The target is a molybdopterin-guanine dinucleotide biosynthesis protein B (MobB) domain-containing protein from Thermoplasmata, or possibly one domain of it: MNPTCIGIYGKSNTGKTSLIVDIIKKLSDEEIKVATIKITNKEIGMDREDKDTWKHKTAGAELVVFSSATDTDFLINRKIRTNDILNHIGKFGKYDIIIIEGANEQNIPKIRLGDIKKRQNTIYTYTGDFDEVIKIIKNIIKER

The starting binder is a 112-residue nanobody: EVQLVESGGGLVQAGGSLRLSCVASGIISDNSLMAWYRQPPGNERDWVATIFAKNKSTADSVKGRFTVSRDNAKNTLYLQMNSLEPEDTATYYCWDYRNNIWGQGTLVTVSS

The predicted pose of the binder on its target:
Amino acid sequence: MNPTCIGIYGKSNTGKTSLIVDIIKKLSDEEIKVATIKITNKEIGMDREDKDTWKHKTAGAELVVFSSATDTDFLINRKIRTNDILNHIGKFGKYDIIIIEGANEQNIPKIRLGDIKKRQNTIYTYTGDFDEVIKIIKNIIKER
Amino acid sequence: EVQLVESGGGLVQAGGSLRLSCVASGIISDNSLMAWYRQPPGNERDWVATIFAKNKSTADSVKGRFTVSRDNAKNTLYLQMNSLEPEDTATYYCWDYRNNIWGQGTLVTVSS
Repeated sequence: MNPTCIGIYGKSNTGKTSLIVDIIKKLSDEEIKVATIKITNKEIGMDREDKDTWKHKTAGAELVVFSSATDTDFLINRKIRTNDILNHIGKFGKYDIIIIEGANEQNIPKIRLGDIKKRQNTIYTYTGDFDEVIKIIKNIIKER
Repeated sequence: EVQLVESGGGLVQAGGSLRLSCVASGIISDNSLMAWYRQPPGNERDWVATIFAKNKSTADSVKGRFTVSRDNAKNTLYLQMNSLEPEDTATYYCWDYRNNIWGQGTLVTVSS
């Protein structure tokens, strides 16, 4: 079975992140558990050069875990394919929906923002109807 | 075990029409996300159309010519193909998102 997921894509600075934040707030208010993936082709990470975890990573650690009183961060020093990430998320926790910012995979259902070239398996183009986006997401969750 | 079986392919003249069917062995509903893909000879498989609830979407290359639809009572997904062009020649596959299952395909050949 495929993981329950939806991709959201569009040109840079078209409100993708703002829409995703609004979706998360709406779903979370209804106690729907959400996980997210953000995909970029940039050769960047989320860690900073002045952190101990960065020193561990640059010394060659394949996995660095930061565990604090409130948060746990897993930092993997290699690219993992999106479909592999999707397959493992369900084993890590119980999430009702996985939202993927920037999805381009052929078999991931997607919502398009704006007039960017339509990617494979686009099921809806967003034109401002937030309620329709929420309905689509809830229907994907119910397909399980 | 869910299975998908496509039918309705064949040889057709340019400008003609065909209707493809995909019968699912399991129950389908409005919450079933299903799609048509096609593989032209010697090329990769490409997305054609997706249906999910009331939402229907088609690839730009077939916009206005192809229509996806579904009859849940018959567990059948359809692809209505109008104004066929030689470039539409391909094996057409039905796909079920939930189970990640493909049919075996049905060949459409469009002659000039």

The site combines the target's N-terminus, loop residues between Gln106 and Tyr124, and a helix carrying Glu132, Ile140 and Glu143. The binder's CDR3 lies against the N-terminus, its CDR1 and CDR2 reach the helix, and its framework residues Tyr37 and Trp47 meet the loops. Numbering runs sequentially along each chain, not by an antibody scheme. Binder residues discussed here fall between 29 and 100, and all others are the target's.

Every structure and effect on binding below comes from computation, not experiment. Each variant is built on and compared with the working design, the best one so far.

The first variant is N31R+S32A, in CDR1. Asn31 rests against target Glu143, which Ser32 only grazes. Predicted affinity increases, and both mutations enter the working design. Arg31 hydrogen-bonds to target Asn139, while Ala32 stays marginal. Binder Ser29 gains a hydrogen bond to Glu143 and Asp96 no longer sits near that like charge, although Lys54 loses its salt bridge to target Glu132. A better polar fit along the helix may be responsible, but neither mutation can be credited alone.

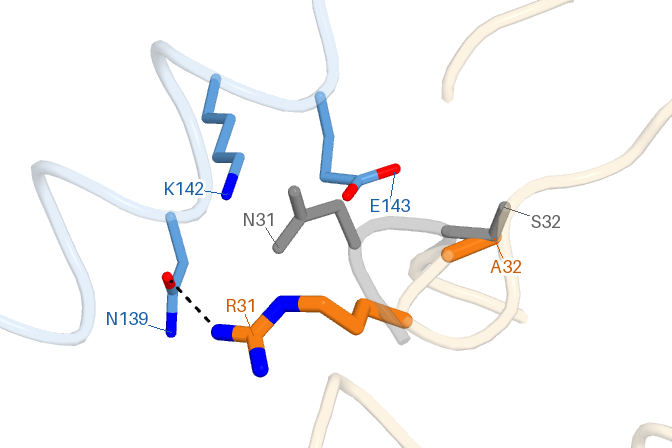
N31R+S32A beside target Asn139, Lys142 and Glu143, with old side chains gray, new ones orange and target residues blue. These views use one predicted model apiece and draw its polar contacts as dashes; the text goes by what most predictions agree on, which may be fewer bonds.

In S29L+Y97P, the serine being replaced bonds to target Glu143. Tyr97, in CDR3, lies against target Asn2 and Pro109 and hydrogen-bonds to Asn2 and the Pro3 backbone. The pair is computed to be strongly unfavorable. No reliable binding mode emerges, so any explanation is tentative: leucine cannot make serine's hydrogen bond, and proline lacks both the aromatic ring and a backbone NH.

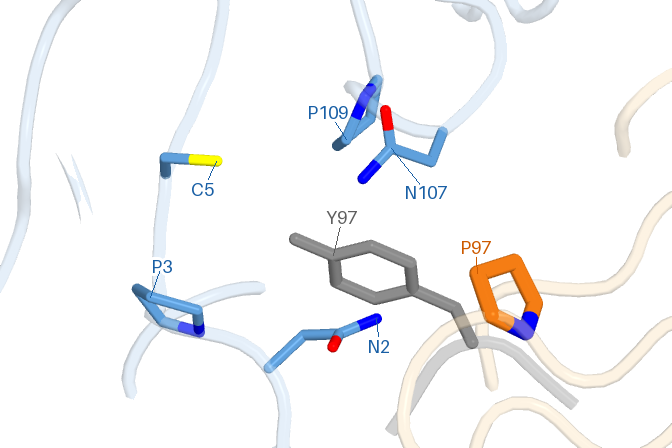
Y97P among target Asn2, Pro3, Cys5, Asn107 and Pro109.

F52T+Y97R replaces the same tyrosine along with Phe52, which in CDR2 covers target Ile123, Ile136, Asn139 and Ile140. Predicted affinity decreases sharply. The binder cannot be placed with confidence, plausibly because two rings facing largely nonpolar surfaces have given way to polar side chains.

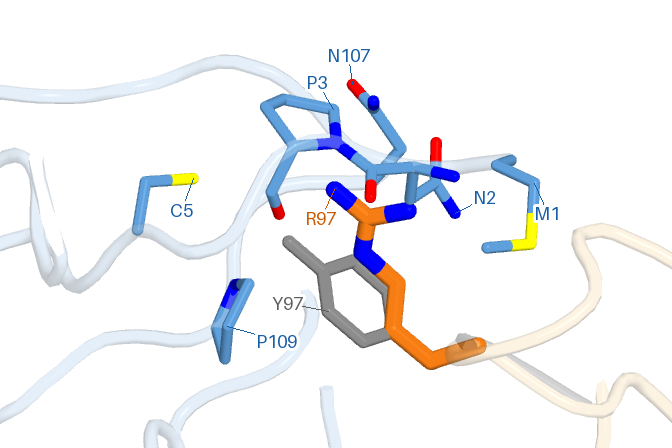
Y97R, laid onto the earlier design's pose, near target Met1, Asn2 and Pro109.

T50L alters a CDR2 threonine that hydrogen-bonds to target Asn121 and touches Ile123. Predicted affinity is essentially unchanged, and the working design keeps Thr50. Leucine lies across target Asn121, Thr122 and Ile123, so added packing seems to offset the lost bond.

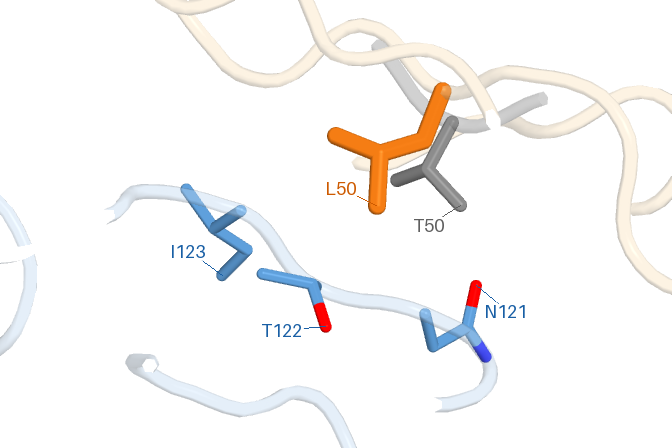
T50L against target Asn121, Thr122 and Ile123.

R31S+F52L changes the arginine bonded to target Asn139 and the phenylalanine over the target's three isoleucines. This variant is computed to be unfavorable. Ser31 finds a hydrogen bond to target Glu143, but Leu52 reaches only Asn139 and Ile140. Thinner coverage of the isoleucine patch is a likely cause, though the two effects cannot be separated.

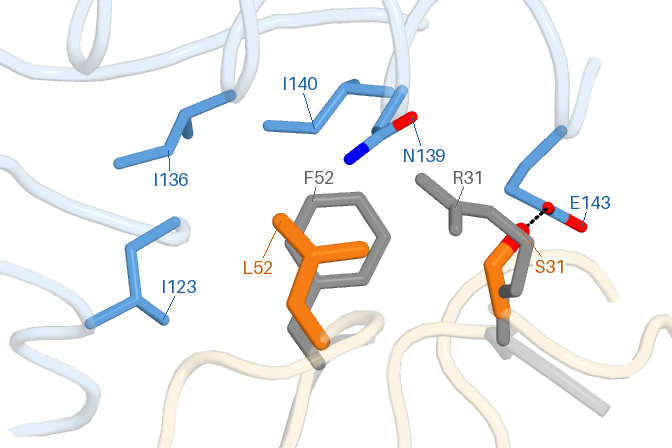
R31S+F52L with target Ile123, Ile136, Asn139, Ile140 and Glu143.

L33D+Y97F involves two binder residues that both lean on target Pro109, Leu33 from CDR1 and Tyr97 from CDR3. A large decrease in predicted affinity follows, and the modelled pose is uncertain. Putting a carboxylate against a nonpolar ring is probably costly, and removing the tyrosine hydroxyl, which bonds to the target's Pro3 backbone, may add to that.

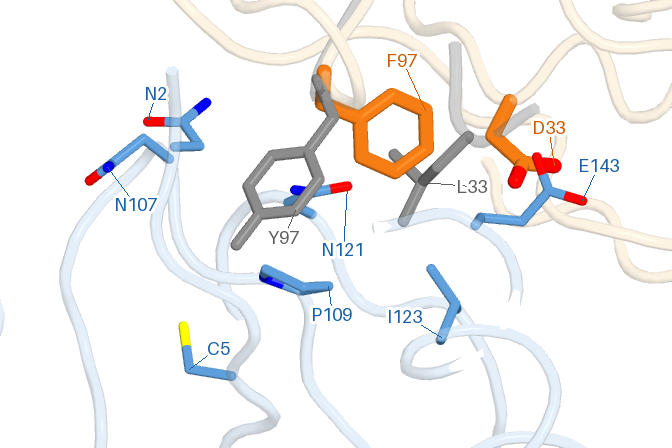
L33D+Y97F, laid onto the earlier design's pose, near target Asn2, Pro109 and Ile123.

Next is S57T+N100F. Ser57, in CDR2, bonds to the backbone of target Thr122 and touches Ile123, while Asn100, in CDR3, contacts target Asn2. The combination is computed to be very unfavorable. Without a trustworthy model of the complex, there are no contacts to say which larger side chain is responsible.

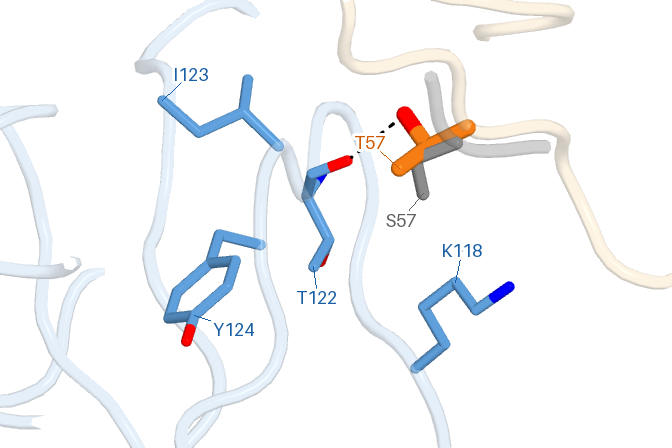
S57T beside target Lys118, Thr122, Ile123 and Tyr124.

Y97W on its own exchanges the ring that lies against target Asn2 and Pro109 and bonds to the Pro3 backbone. The mutation is computed to be favorable and joins N31R+S32A in the working design. Trp97 keeps the Asn2 and Pro109 contacts, extends to target Thr4 and Ile140, and trades the Pro3 bond for one to the Asn107 backbone. Binder Tyr37 also rearranges its hydrogen bonds, now engaging target Gln106, Gln120 and Asn121. The indole probably fills the space between N-terminus and helix better while still offering a hydrogen-bond donor.

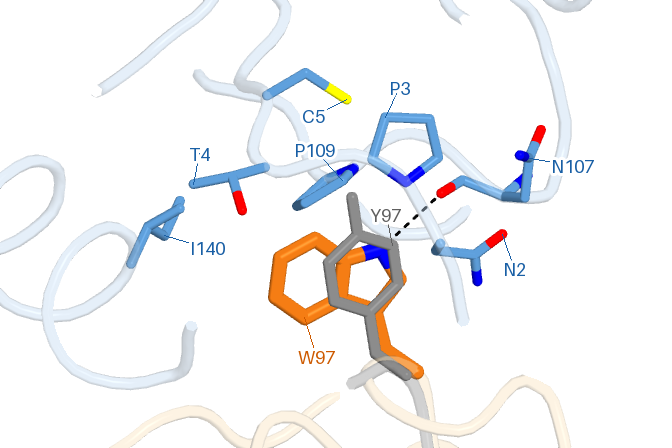
Y97W among target Asn2, Thr4, Asn107, Pro109 and Ile140.

R31Y replaces an arginine that, in the updated model, forms a salt bridge with target Glu143. Predicted affinity decreases. Tyr31 rests on target Lys142 and Glu143 without bonding to either, and binder Ser29 loses its own bond to Glu143. Packing appears to be a poor substitute for polar contact here.

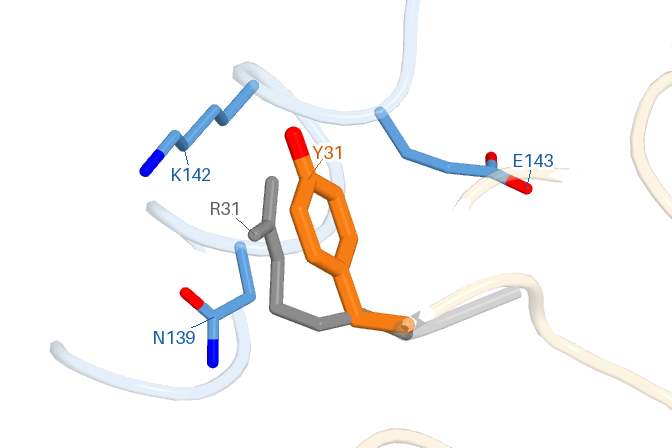
R31Y next to target Asn139, Lys142 and Glu143.

F52Y+S57W changes the ring on the target's isoleucine patch and the serine bonded to its Thr122 backbone. Together they are computed to be highly unfavorable, and no dependable pose results. A hydroxyl may be unwelcome on the nonpolar patch, the tryptophan may not fit, or both.

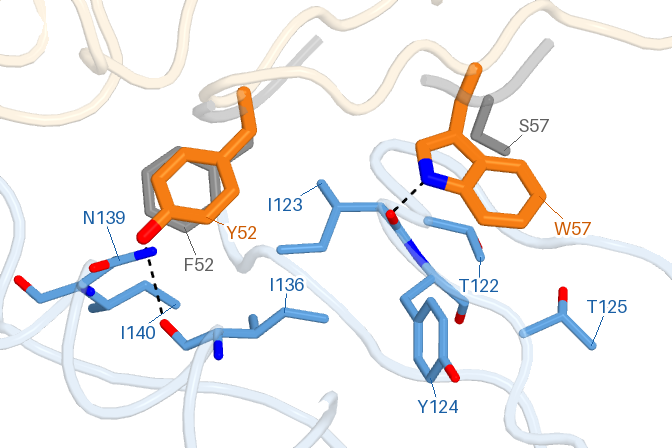
F52Y+S57W with target Thr122, Ile123, Tyr124, Ile136 and Ile140.

N55E acts on a CDR2 asparagine that hydrogen-bonds to target Glu132 and touches Ile136. Predicted affinity decreases steeply. Glu55 contacts target Tyr124 and Ile136, but its carboxylate sits near Glu132, so a hydrogen bond has probably become a repulsion.

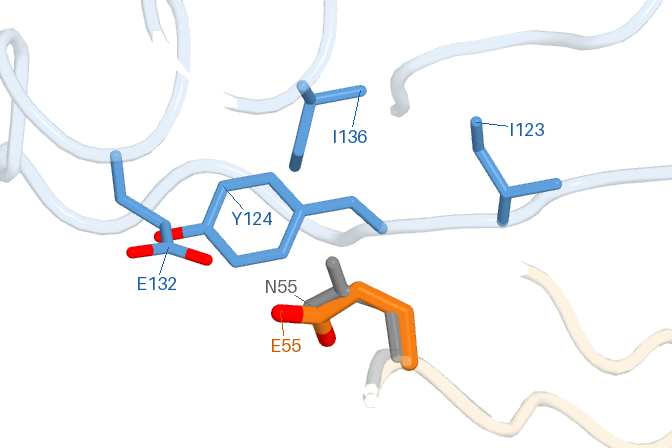
N55E near target Ile123, Tyr124, Glu132 and Ile136.

In L33N+W95Q, the original leucine touches target Pro109 and Ile123, and the CDR3 tryptophan lies on target Asn107 and Asn121. The variant is computed to be markedly unfavorable. Asn33 makes only a backbone hydrogen bond to target Glu143, and Gln95 just brushes Asn2. Losing packing at both positions likely hollows out the middle of the interface.

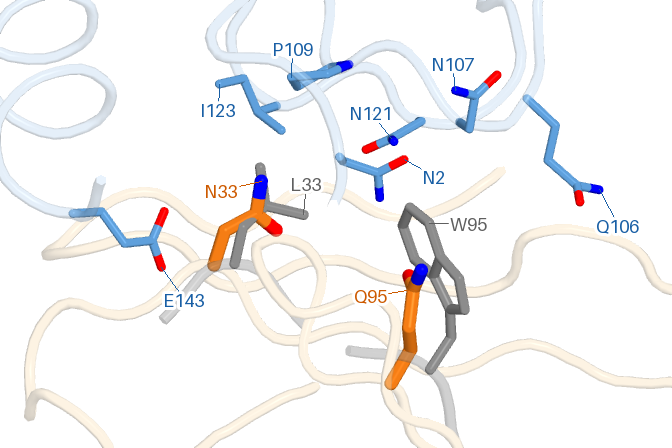
L33N+W95Q with target Asn107, Pro109, Asn121, Ile123 and Glu143.

S29K+K56E swaps the serine bonded to target Glu143 and a CDR2 lysine that scarcely reaches target Ile123. There is a decrease in predicted affinity. Lys29 lies against Glu143 without forming a salt bridge, and Glu56 remains peripheral. The lost serine bond may matter, although the charge reversal at 56 could contribute.

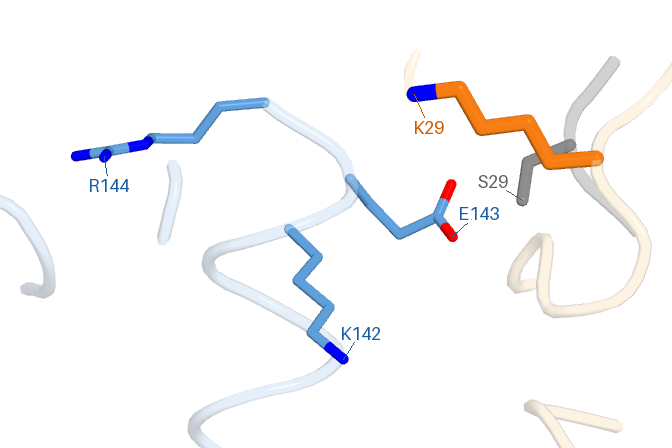
S29K beside target Lys142, Glu143 and Arg144.

S57R changes only the serine that bonds to the target's Thr122 backbone. Predicted affinity decreases greatly. Arg57 lies along Thr122 and Ile123 without that bond and brings its charge close to target Lys118. Repulsion is plausible, but so is a need for a small side chain, which would also fit the paired threonine and tryptophan variants.

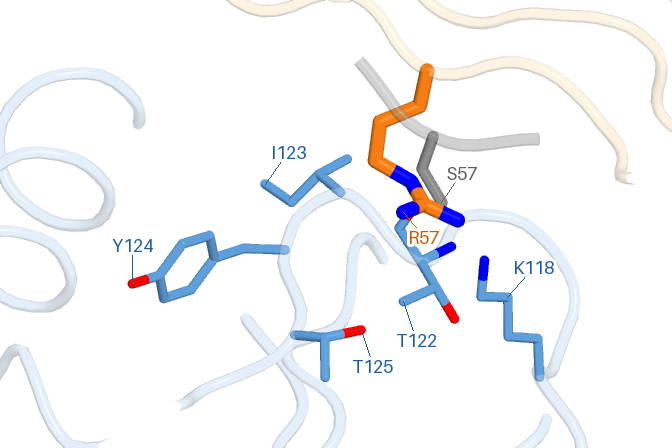
S57R near target Lys118, Thr122, Ile123 and Tyr124.

R31T replaces the arginine paired with target Glu143. The change is computed to be about neutral, so Arg31 stays. Thr31 hydrogen-bonds to the same glutamate, suggesting that a polar partner can suffice without a positive charge.

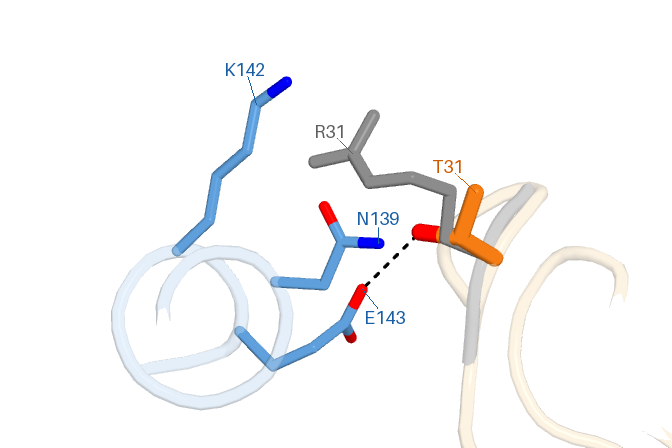
R31T next to target Asn139, Lys142 and Glu143.

The best design overall is N31R+S32A+Y97W, with a confidently modelled interface and predicted affinity far above that of the start: EVQLVESGGGLVQAGGSLRLSCVASGIISDRALMAWYRQPPGNERDWVATIFAKNKSTADSVKGRFTVSRDNAKNTLYLQMNSLEPEDTATYYCWDWRNNIWGQGTLVTVSS

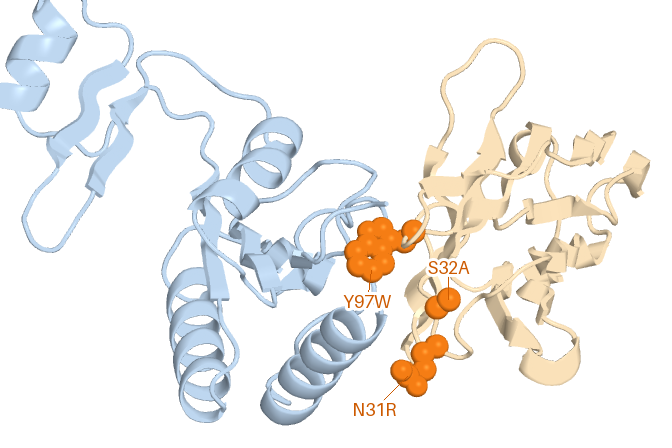
The final complex, target pale blue and binder pale orange, with the side chains of N31R+S32A+Y97W as orange spheres.

Against this target, the predictions favor an aromatic and nonpolar core. Tryptophan is the best residue tried at binder position 97, where it spans the target's N-terminus, Pro109 and Ile140 and donates a hydrogen bond. Phe52 covers the target's isoleucines, with Leu33 on Pro109 and Trp95 on Asn107 and Asn121, though the evidence for these three comes only from paired mutations. Framework Tyr37, Trp47 and Asp60 hold the target's loops and Arg98 its N-terminus, but none of these is varied.

Around that core, the predictions favor well-matched polar groups: serine at 29 and arginine or threonine at 31 for target Glu143, asparagine at 55 for Glu132, and a small serine at 57 for the Thr122 backbone. Position 50 accepts threonine or leucine. The changes to avoid are an acid at 55, a bulky or positive side chain at 57, tyrosine at 31, and smaller or more polar replacements in the core.